The target is a Rop-like family nitrogen fixation protein from Hyphomicrobiales.

Target sequence: MATNDDVTRKEQAFSAAARRFPLAELAIRRLMGRSEDFCDLCADLADAERALAGVPDKTVAHWEERKREWQELIDHIVSEVAEALAKSEGRGPGSTG

Starting antibody Fv, numbered sequentially along each chain: VH: QVQLVQSGAEVKKPGASVKVSCKASGYRFTHYGIHWVRQAPGQGLEWMGYIVPFIGDTKYAQNFQDRVTMTRDTSISTAYMELSRLRSDDTAVYYCARVLALSALGELGYWGQGTTVTVSS VL: DIVMSQSPSSLSASVGDRVTITCKSSQSLRPDYDGSISLAWYQQKPGKSPKLLIYWASSRASGVPDRFSGSGSGTDFTLTISSLQPEDFATYYCQQSDYLVTFGQGTKLEIK

The two are predicted to dock like this:
Amino acid sequence: MATNDDVTRKEQAFSAAARRFPLAELAIRRLMGRSEDFCDLCADLADAERALAGVPDKTVAHWEERKREWQELIDHIVSEVAEALAKSEGRGPGSTG
Amino acid sequence: QVQLVQSGAEVKKPGASVKVSCKASGYRFTHYGIHWVRQAPGQGLEWMGYIVPFIGDTKYAQNFQDRVTMTRDTSISTAYMELSRLRSDDTAVYYCARVLALSALGELGYWGQGTTVTVSS
Amino acid sequence: DIVMSQSPSSLSASVGDRVTITCKSSQSLRPDYDGSISLAWYQQKPGKSPKLLIYWASSRASGVPDRFSGSGSGTDFTLTISSLQPEDFATYYCQQSDYLVTFGQGTKLEIK
Repeated sequence: MATNDDVTRKEQAFSAAARRFPLAELAIRRLMGRSEDFCDLCADLADAERALAGVPDKTVAHWEERKREWQELIDHIVSEVAEALAKSEGRGPGSTG
Repeated sequence: QVQLVQSGAEVKKPGASVKVSCKASGYRFTHYGIHWVRQAPGQGLEWMGYIVPFIGDTKYAQNFQDRVTMTRDTSISTAYMELSRLRSDDTAVYYCARVLALSALGELGYWGQGTTVTVSS
Repeated sequence: DIVMSQSPSSLSASVGDRVTITCKSSQSLRPDYDGSISLAWYQQKPGKSPKLLIYWASSRASGVPDRFSGSGSGTDFTLTISSLQPEDFATYYCQQSDYLVTFGQGTKLEIK
């Protein structure tokens, strides 16, 4: 059923973000609950990690390039998640909060 | 509601360059490859290359390698294709397209409206 | 580069007909890790941008009627329209993305 695929996608998105930010699980759940953009971001992280895992392990130049491209995208998305979580706490440079 | 909106038609003389823009909206611009595809009048689709917007890395089709440059400005979610040393047979409609799924390379799920470039002596 | 050859180059058919368009690649398009084959089909009407119909050789894109189906593996791929409708008269392209990207030369489907 289509609803089973949607639930699996959200669970994968949460799990991907939580693996990278294990001390922020509650913040991740809260932000996913109120921001479709953040849900999309976490889903993109999950998809990128799955794609990297799917690249053959063989040491052929074009597979190594594919792995590097996925890893660089993953690192970029991880930094975006970190920034979103920081902003969700209302904190910025010079904050007293 | 992914959208790709391209710059307007251009008329150029042989030897000049043209730079076509492609403004993206409705998704995370840096996460998806942007491809460029052209179509000469009455002809088929010809792939030119792609760019990976978050890092700016590119791959070009062999026959465009020395004349095409693909760039982007992530602050305005816009990709660019510049073709230099134009010839009359570069007259075509130029499309930008985004991959369907998260990747640099893949099937092209979303297309811009096309930009007509006319090269005439 | 992987060459994609479509046949026929043009085809005349009537509304209601079953239409088959084939695409051959110069080398095998191997399944990815998840079993997907990097082969797509596009529809293009005069003056319009191409529209993705089929991805992964056999998956229909969102909003594409079920009369469109794709099949094939290795080097041989087929797009089938089971009962042709007036809006289906267009040019059809296959595309591989296993190594870079190449398109077939196109198949023009015209009303008989």

All structures and binding effects here are model predictions, and experiments might show something different.

## Step 1: Heavy-chain R28P, F54M and L102W

With R28P, F54M and L102W together, the design is expected to be a far weaker binder than the start, which remains the baseline. Originally, heavy-chain Arg28 forms salt bridges with target Asp37 and Glu80, heavy-chain Phe54 rests against target Glu72, Leu73 and His76, and heavy-chain Leu102 covers a patch including target Ala48 and Trp70. The variant cannot be placed reliably on the target, and no single substitution can be blamed.

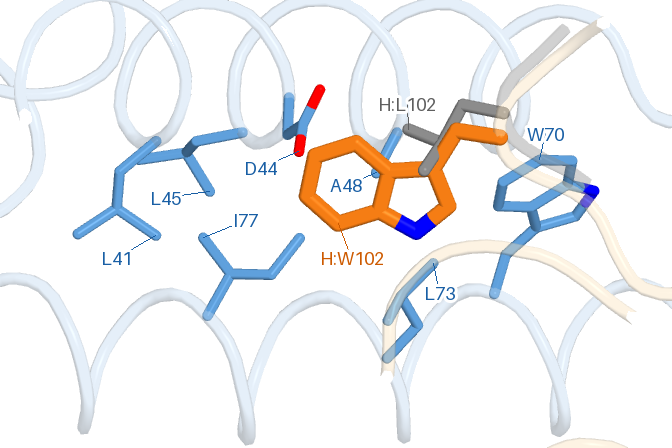
Heavy-chain L102W laid onto the earlier pose near target Ala48, Trp70 and Leu73, with the old side chain gray, the new one orange and target residues blue. Only one of the repeated predictions is pictured each time, with dashes for its possible hydrogen bonds; the text counts only contacts that most of the models share.

## Step 2: Heavy-chain H31N

H31N, in CDR-H1, is far inferior by the score and is dropped. Heavy-chain His31 hydrogen-bonds to target Asp44 and Glu80 while lying against target Ile77. The variant's binding mode is uncertain, but the smaller asparagine plausibly cannot span both carboxylates as the histidine ring does.

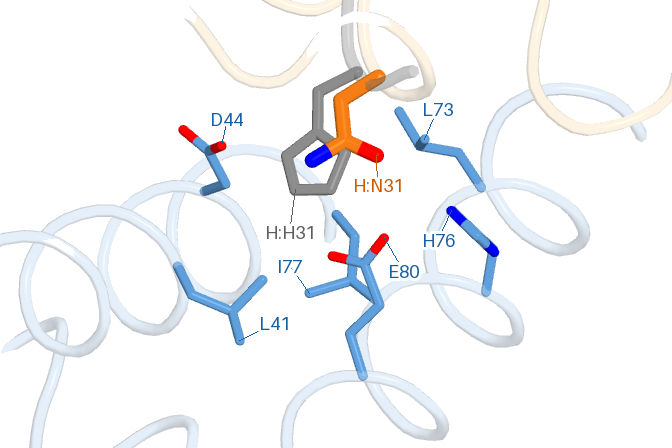
Heavy-chain H31N with target Asp44, Ile77 and Glu80.

## Step 3: Heavy-chain V52Q

V52Q is expected to give a stronger binder and enters the baseline. Neither valine nor glutamine at this CDR-H2 position keeps a steady hold on the target, so the contacts do not explain the gain.

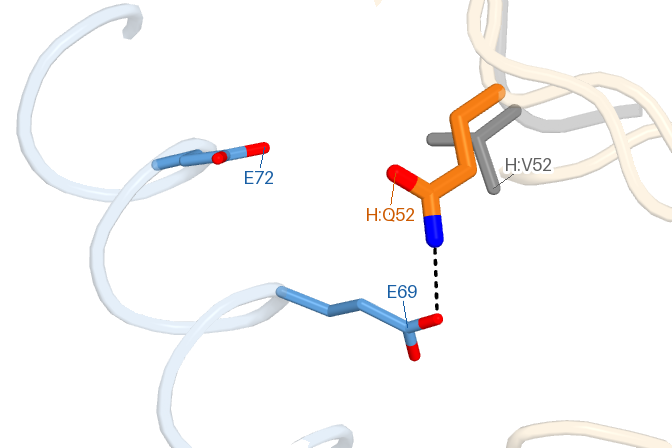
Heavy-chain V52Q with target Glu69 and Glu72.

## Step 4: Heavy-chain F54L

By the score, F54L is inferior to the baseline, so phenylalanine stays. In CDR-H2, Phe54 lies against target His76. Leucine touches both that residue and target Leu73, but a salt bridge between light-chain Asp32 and target Arg66 disappears. A flat aromatic ring may suit the histidine better than a branched aliphatic side chain does.

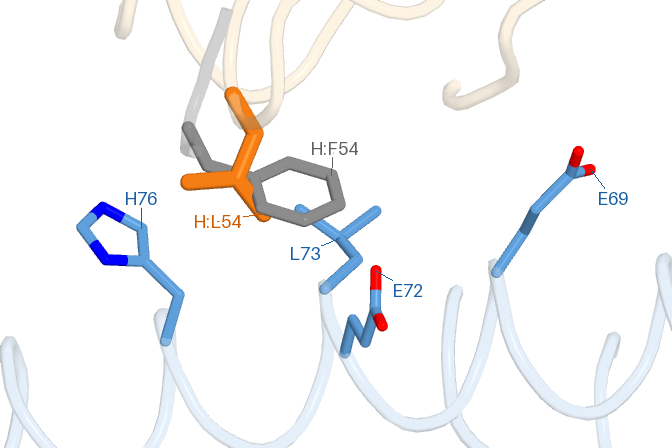
Heavy-chain F54L beside target Leu73 and His76.

## Step 5: Heavy-chain H31Y, Y32F and L105I

Combining H31Y, Y32F and L105I is expected to make a much weaker binder, and none is kept. In the baseline, heavy-chain His31 and Tyr32 both hydrogen-bond to target Asp44, while Leu105 in CDR-H3 has no persistent contact. No dependable pose emerges for the variant. Phenylalanine lacks the tyrosine hydroxyl, and tyrosine may crowd the histidine's site, but the effects cannot be separated.

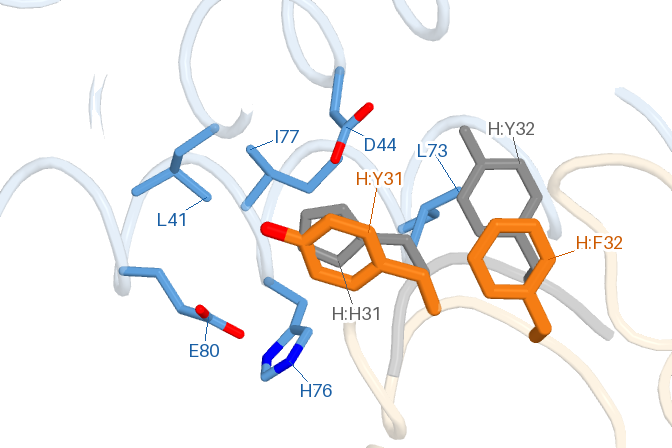
Heavy-chain H31Y and Y32F with target Asp44, Ile77 and Glu80.

## Step 6: Light-chain R30P

R30P, in CDR-L1, is about level with the baseline by the score and is not adopted. Neither residue engages the target consistently. Elsewhere, heavy-chain Ile55 meets target Glu72 and light-chain Tyr99 meets target His62, while light-chain Asp32 loses its salt bridge to target Arg66. These changes may offset each other.

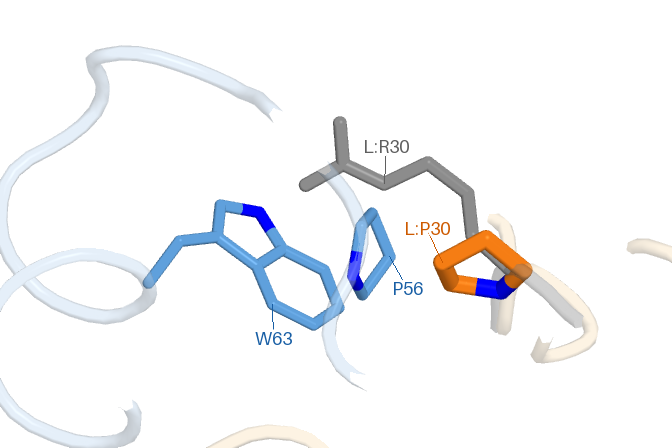
Light-chain R30P near target Pro56 and Trp63, with the old binder laid onto the new pose.

## Step 7: Heavy-chain R28K and L102P, light-chain S36K

The variant carrying heavy-chain R28K and L102P with light-chain S36K is superior by the score and becomes the baseline. Heavy-chain Lys28 gives up arginine's salt bridges here, and light-chain position 36 has no lasting contact before or after. The bridge from light-chain Asp32 to target Arg66 also goes.

In CDR-H3, Pro102 keeps leucine's packing against target Asp44 and Asp47 but releases Ala48 and Leu73. Its neighbour, heavy-chain Ser103, now hydrogen-bonds to target Asp47 and touches target Trp70. Proline restricts the backbone and may set the loop in a useful shape, although no substitution can be credited alone.

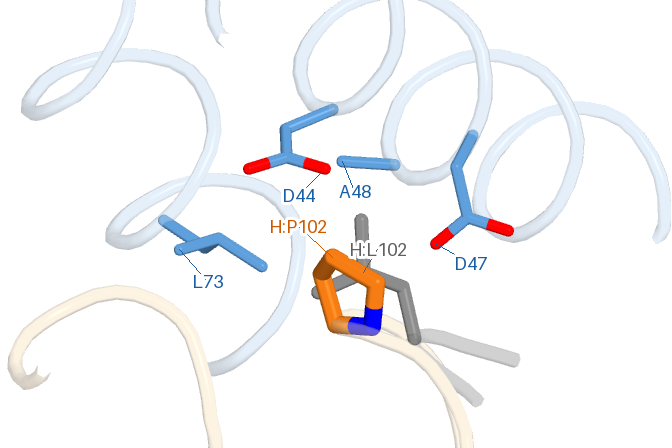
Heavy-chain L102P with target Asp44, Asp47, Ala48 and Leu73.

## Step 8: Heavy-chain H31N

On this baseline, H31N is again expected to be a far weaker binder, and histidine stays. Asparagine retains the hydrogen bond to target Asp44 and the contact with target Ile77, and adds a bond to target His76. It loses target Glu80 entirely, along with the packing against Asp44, which suggests that linking the acids matters more than simply having polar partners.

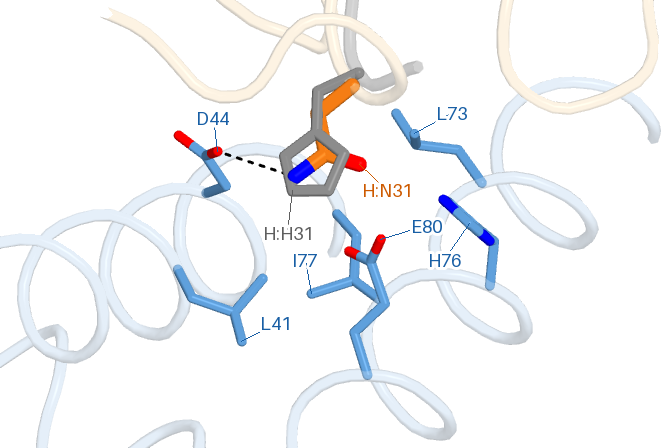
Heavy-chain H31N among target Asp44, His76, Ile77 and Glu80.

## Step 9: Heavy-chain D57N

D57N leaves predicted binding essentially unchanged, and the baseline stands. Asp57 in CDR-H2 forms a salt bridge with target Arg68 but sits near the like charge of target Glu72. Neutral asparagine instead touches and hydrogen-bonds to target Glu69. Removing an attraction and a repulsion together may amount to an even trade.

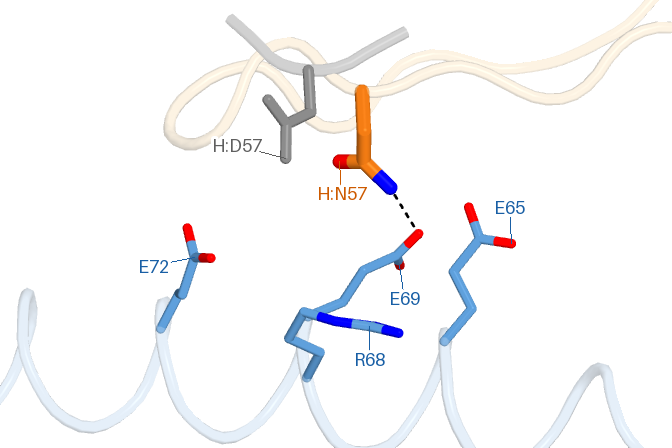
Heavy-chain D57N with target Arg68, Glu69 and Glu72.

## Step 10: Heavy-chain H31W

H31W is far inferior by the score and is set aside. Histidine's bonds to target Asp44 and Glu80 give way to a complex too uncertain to interpret. Tryptophan is probably too bulky, and its lone ring nitrogen is poorly suited to linking both acids.

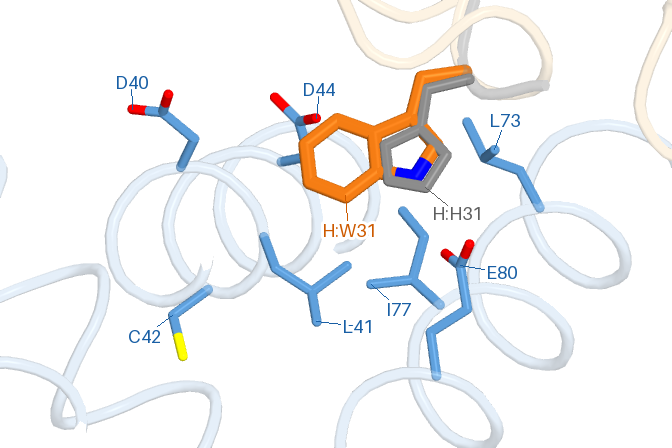
Heavy-chain H31W laid onto the earlier pose, with target Leu41, Asp44, Ile77 and Glu80.

## Step 11: Heavy-chain F54Q

A much weaker binder is expected from F54Q, which is not carried forward. Glutamine keeps phenylalanine's contact with target His76 and even hydrogen-bonds to it, while heavy-chain Tyr50 gains a bond to target Arg66. The new contacts do not account for the drop. Since leucine also falls short, the aromatic ring itself seems to matter.

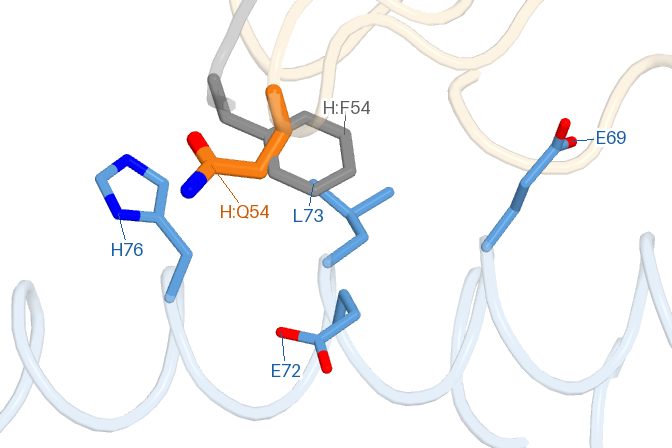
Heavy-chain F54Q beside target Glu72, Leu73 and His76.

## Step 12: Light-chain R30P

R30P is now superior by the score and joins the baseline. Where arginine has no stable partner, proline settles against target Trp63, a common pairing of rings. Heavy-chain His31 and Tyr32 gain packing against target Leu73 and Asp44, respectively. Heavy-chain Pro102 adds a backbone hydrogen bond to target Trp70, although heavy-chain Ser103 loses its bonds to target Asp47.

The same substitution is neutral in step 6, so its benefit appears to depend on the changes adopted in step 7.

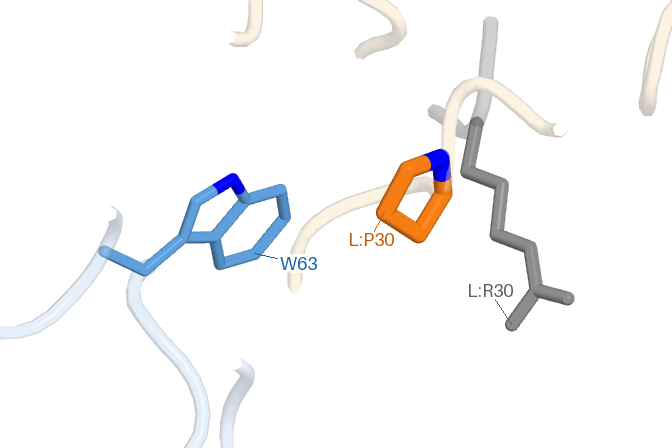
Light-chain R30P with target Trp63.

## Step 13: Heavy-chain Y50W

With Y50W, in CDR-H2, the design is expected to be a far weaker binder, so tyrosine is retained. Heavy-chain Tyr50 hydrogen-bonds to target Glu69, whereas tryptophan finds no steady partner. The pose shifts, separating light-chain Pro30 from target Trp63 and breaking the bond between heavy-chain Pro102 and target Trp70. The missing hydroxyl and larger ring may together disturb how the antibody sits.

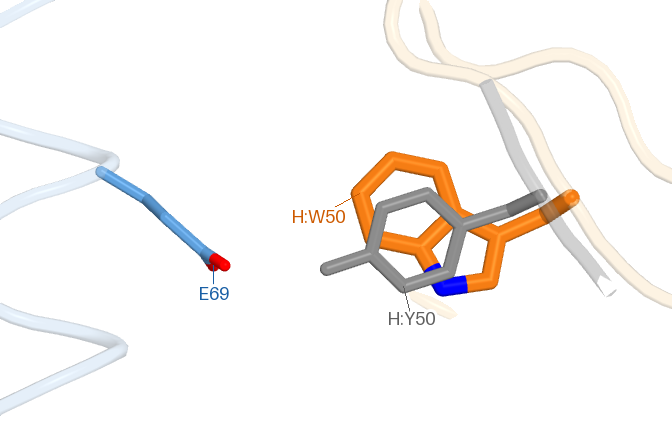
Heavy-chain Y50W with target Glu69.

## Step 14: Heavy-chain I55N

I55N is superior by the score and is taken into the baseline. Both residues at this CDR-H2 position only graze target Glu72, and some contacts elsewhere lapse, including that of light-chain Asp32 with target Trp63. A polar amide may be more comfortable beside an acid, but the contacts offer no clear explanation.

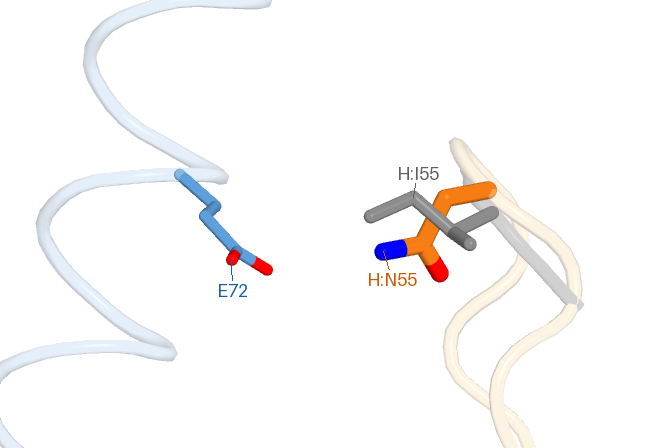
Heavy-chain I55N with target Glu72.

## Step 15: Light-chain D98E

D98E, in CDR-L3, is expected to bind about as well as the baseline, which keeps aspartate. Either acid hydrogen-bonds to target His62 and Trp63, and the longer glutamate also leans on that histidine. The site apparently accepts a carboxylate at either length.

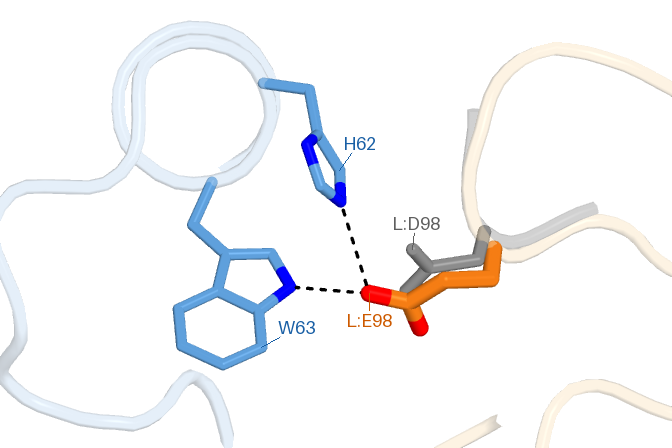
Light-chain D98E with target His62 and Trp63.

## Step 16: Heavy-chain H31Q

By the score, H31Q is far inferior, and the baseline is unchanged. Like asparagine, glutamine holds on to target Asp44 and Ile77 but loses target Glu80. Heavy-chain Lys28, which in this baseline pairs with target Asp37, switches to that glutamate, and heavy-chain Thr30 stops packing against target His76. Again, an amide seems unable to replace the histidine ring.

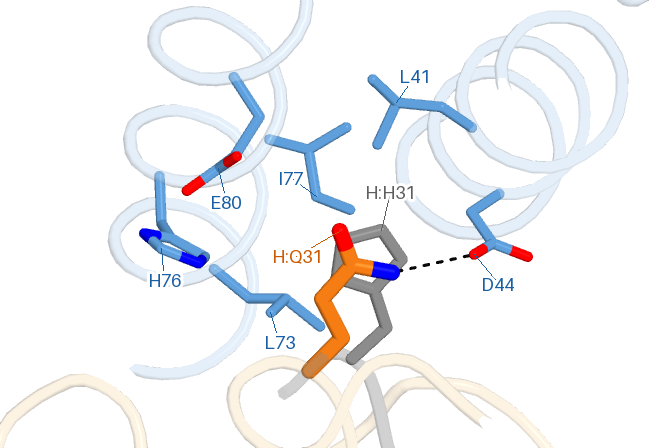
Heavy-chain H31Q among target Asp44, His76, Ile77 and Glu80.

## The resulting design

The best design overall is the baseline set in step 14, which is expected to be a far stronger binder than the start and has a confidently predicted interface. It carries heavy-chain R28K, V52Q, I55N and L102P, with light-chain R30P and S36K.

Final sequence: VH: QVQLVQSGAEVKKPGASVKVSCKASGYKFTHYGIHWVRQAPGQGLEWMGYIQPFNGDTKYAQNFQDRVTMTRDTSISTAYMELSRLRSDDTAVYYCARVLAPSALGELGYWGQGTTVTVSS VL: DIVMSQSPSSLSASVGDRVTITCKSSQSLPPDYDGKISLAWYQQKPGKSPKLLIYWASSRASGVPDRFSGSGSGTDFTLTISSLQPEDFATYYCQQSDYLVTFGQGTKLEIK

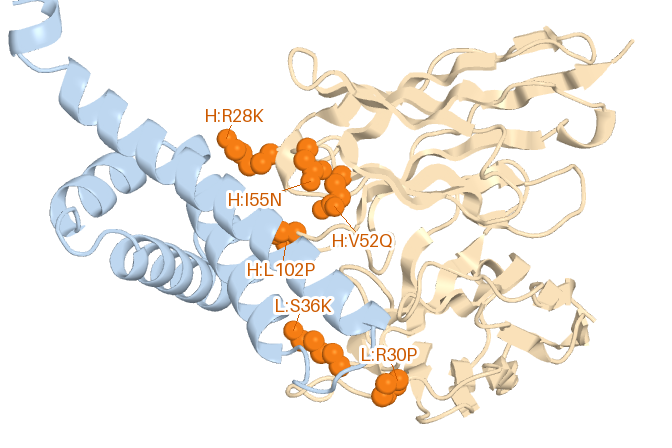
The whole final complex, with the target pale blue, the binder pale orange and side chains that differ from the start as orange spheres.

On this largely acidic, helical surface, the predictions favor well-placed hydrogen-bond donors and ring packing. The clearest preference is for heavy-chain His31 between target Asp44 and Glu80, supported by heavy-chain Thr30 and Tyr32. They also favor aromatic heavy-chain Phe54 against target His76 and heavy-chain Tyr50 bonded to target Glu69. Basic heavy-chain Lys28 and Lys59 pair with target Asp37 and Glu65, though neither is tested alone.

Light-chain Pro30 is favored against target Trp63 once heavy-chain Lys28 and Pro102 and light-chain Lys36 are present. Heavy-chain Gln52 and Asn55 are preferred to valine and isoleucine despite little direct contact. Heavy-chain position 57 tolerates aspartate or asparagine, and light-chain position 98 either acid. In the heavy chain, the predictions argue against amides or larger aromatics at position 31, leucine or glutamine at 54, and tryptophan at 50.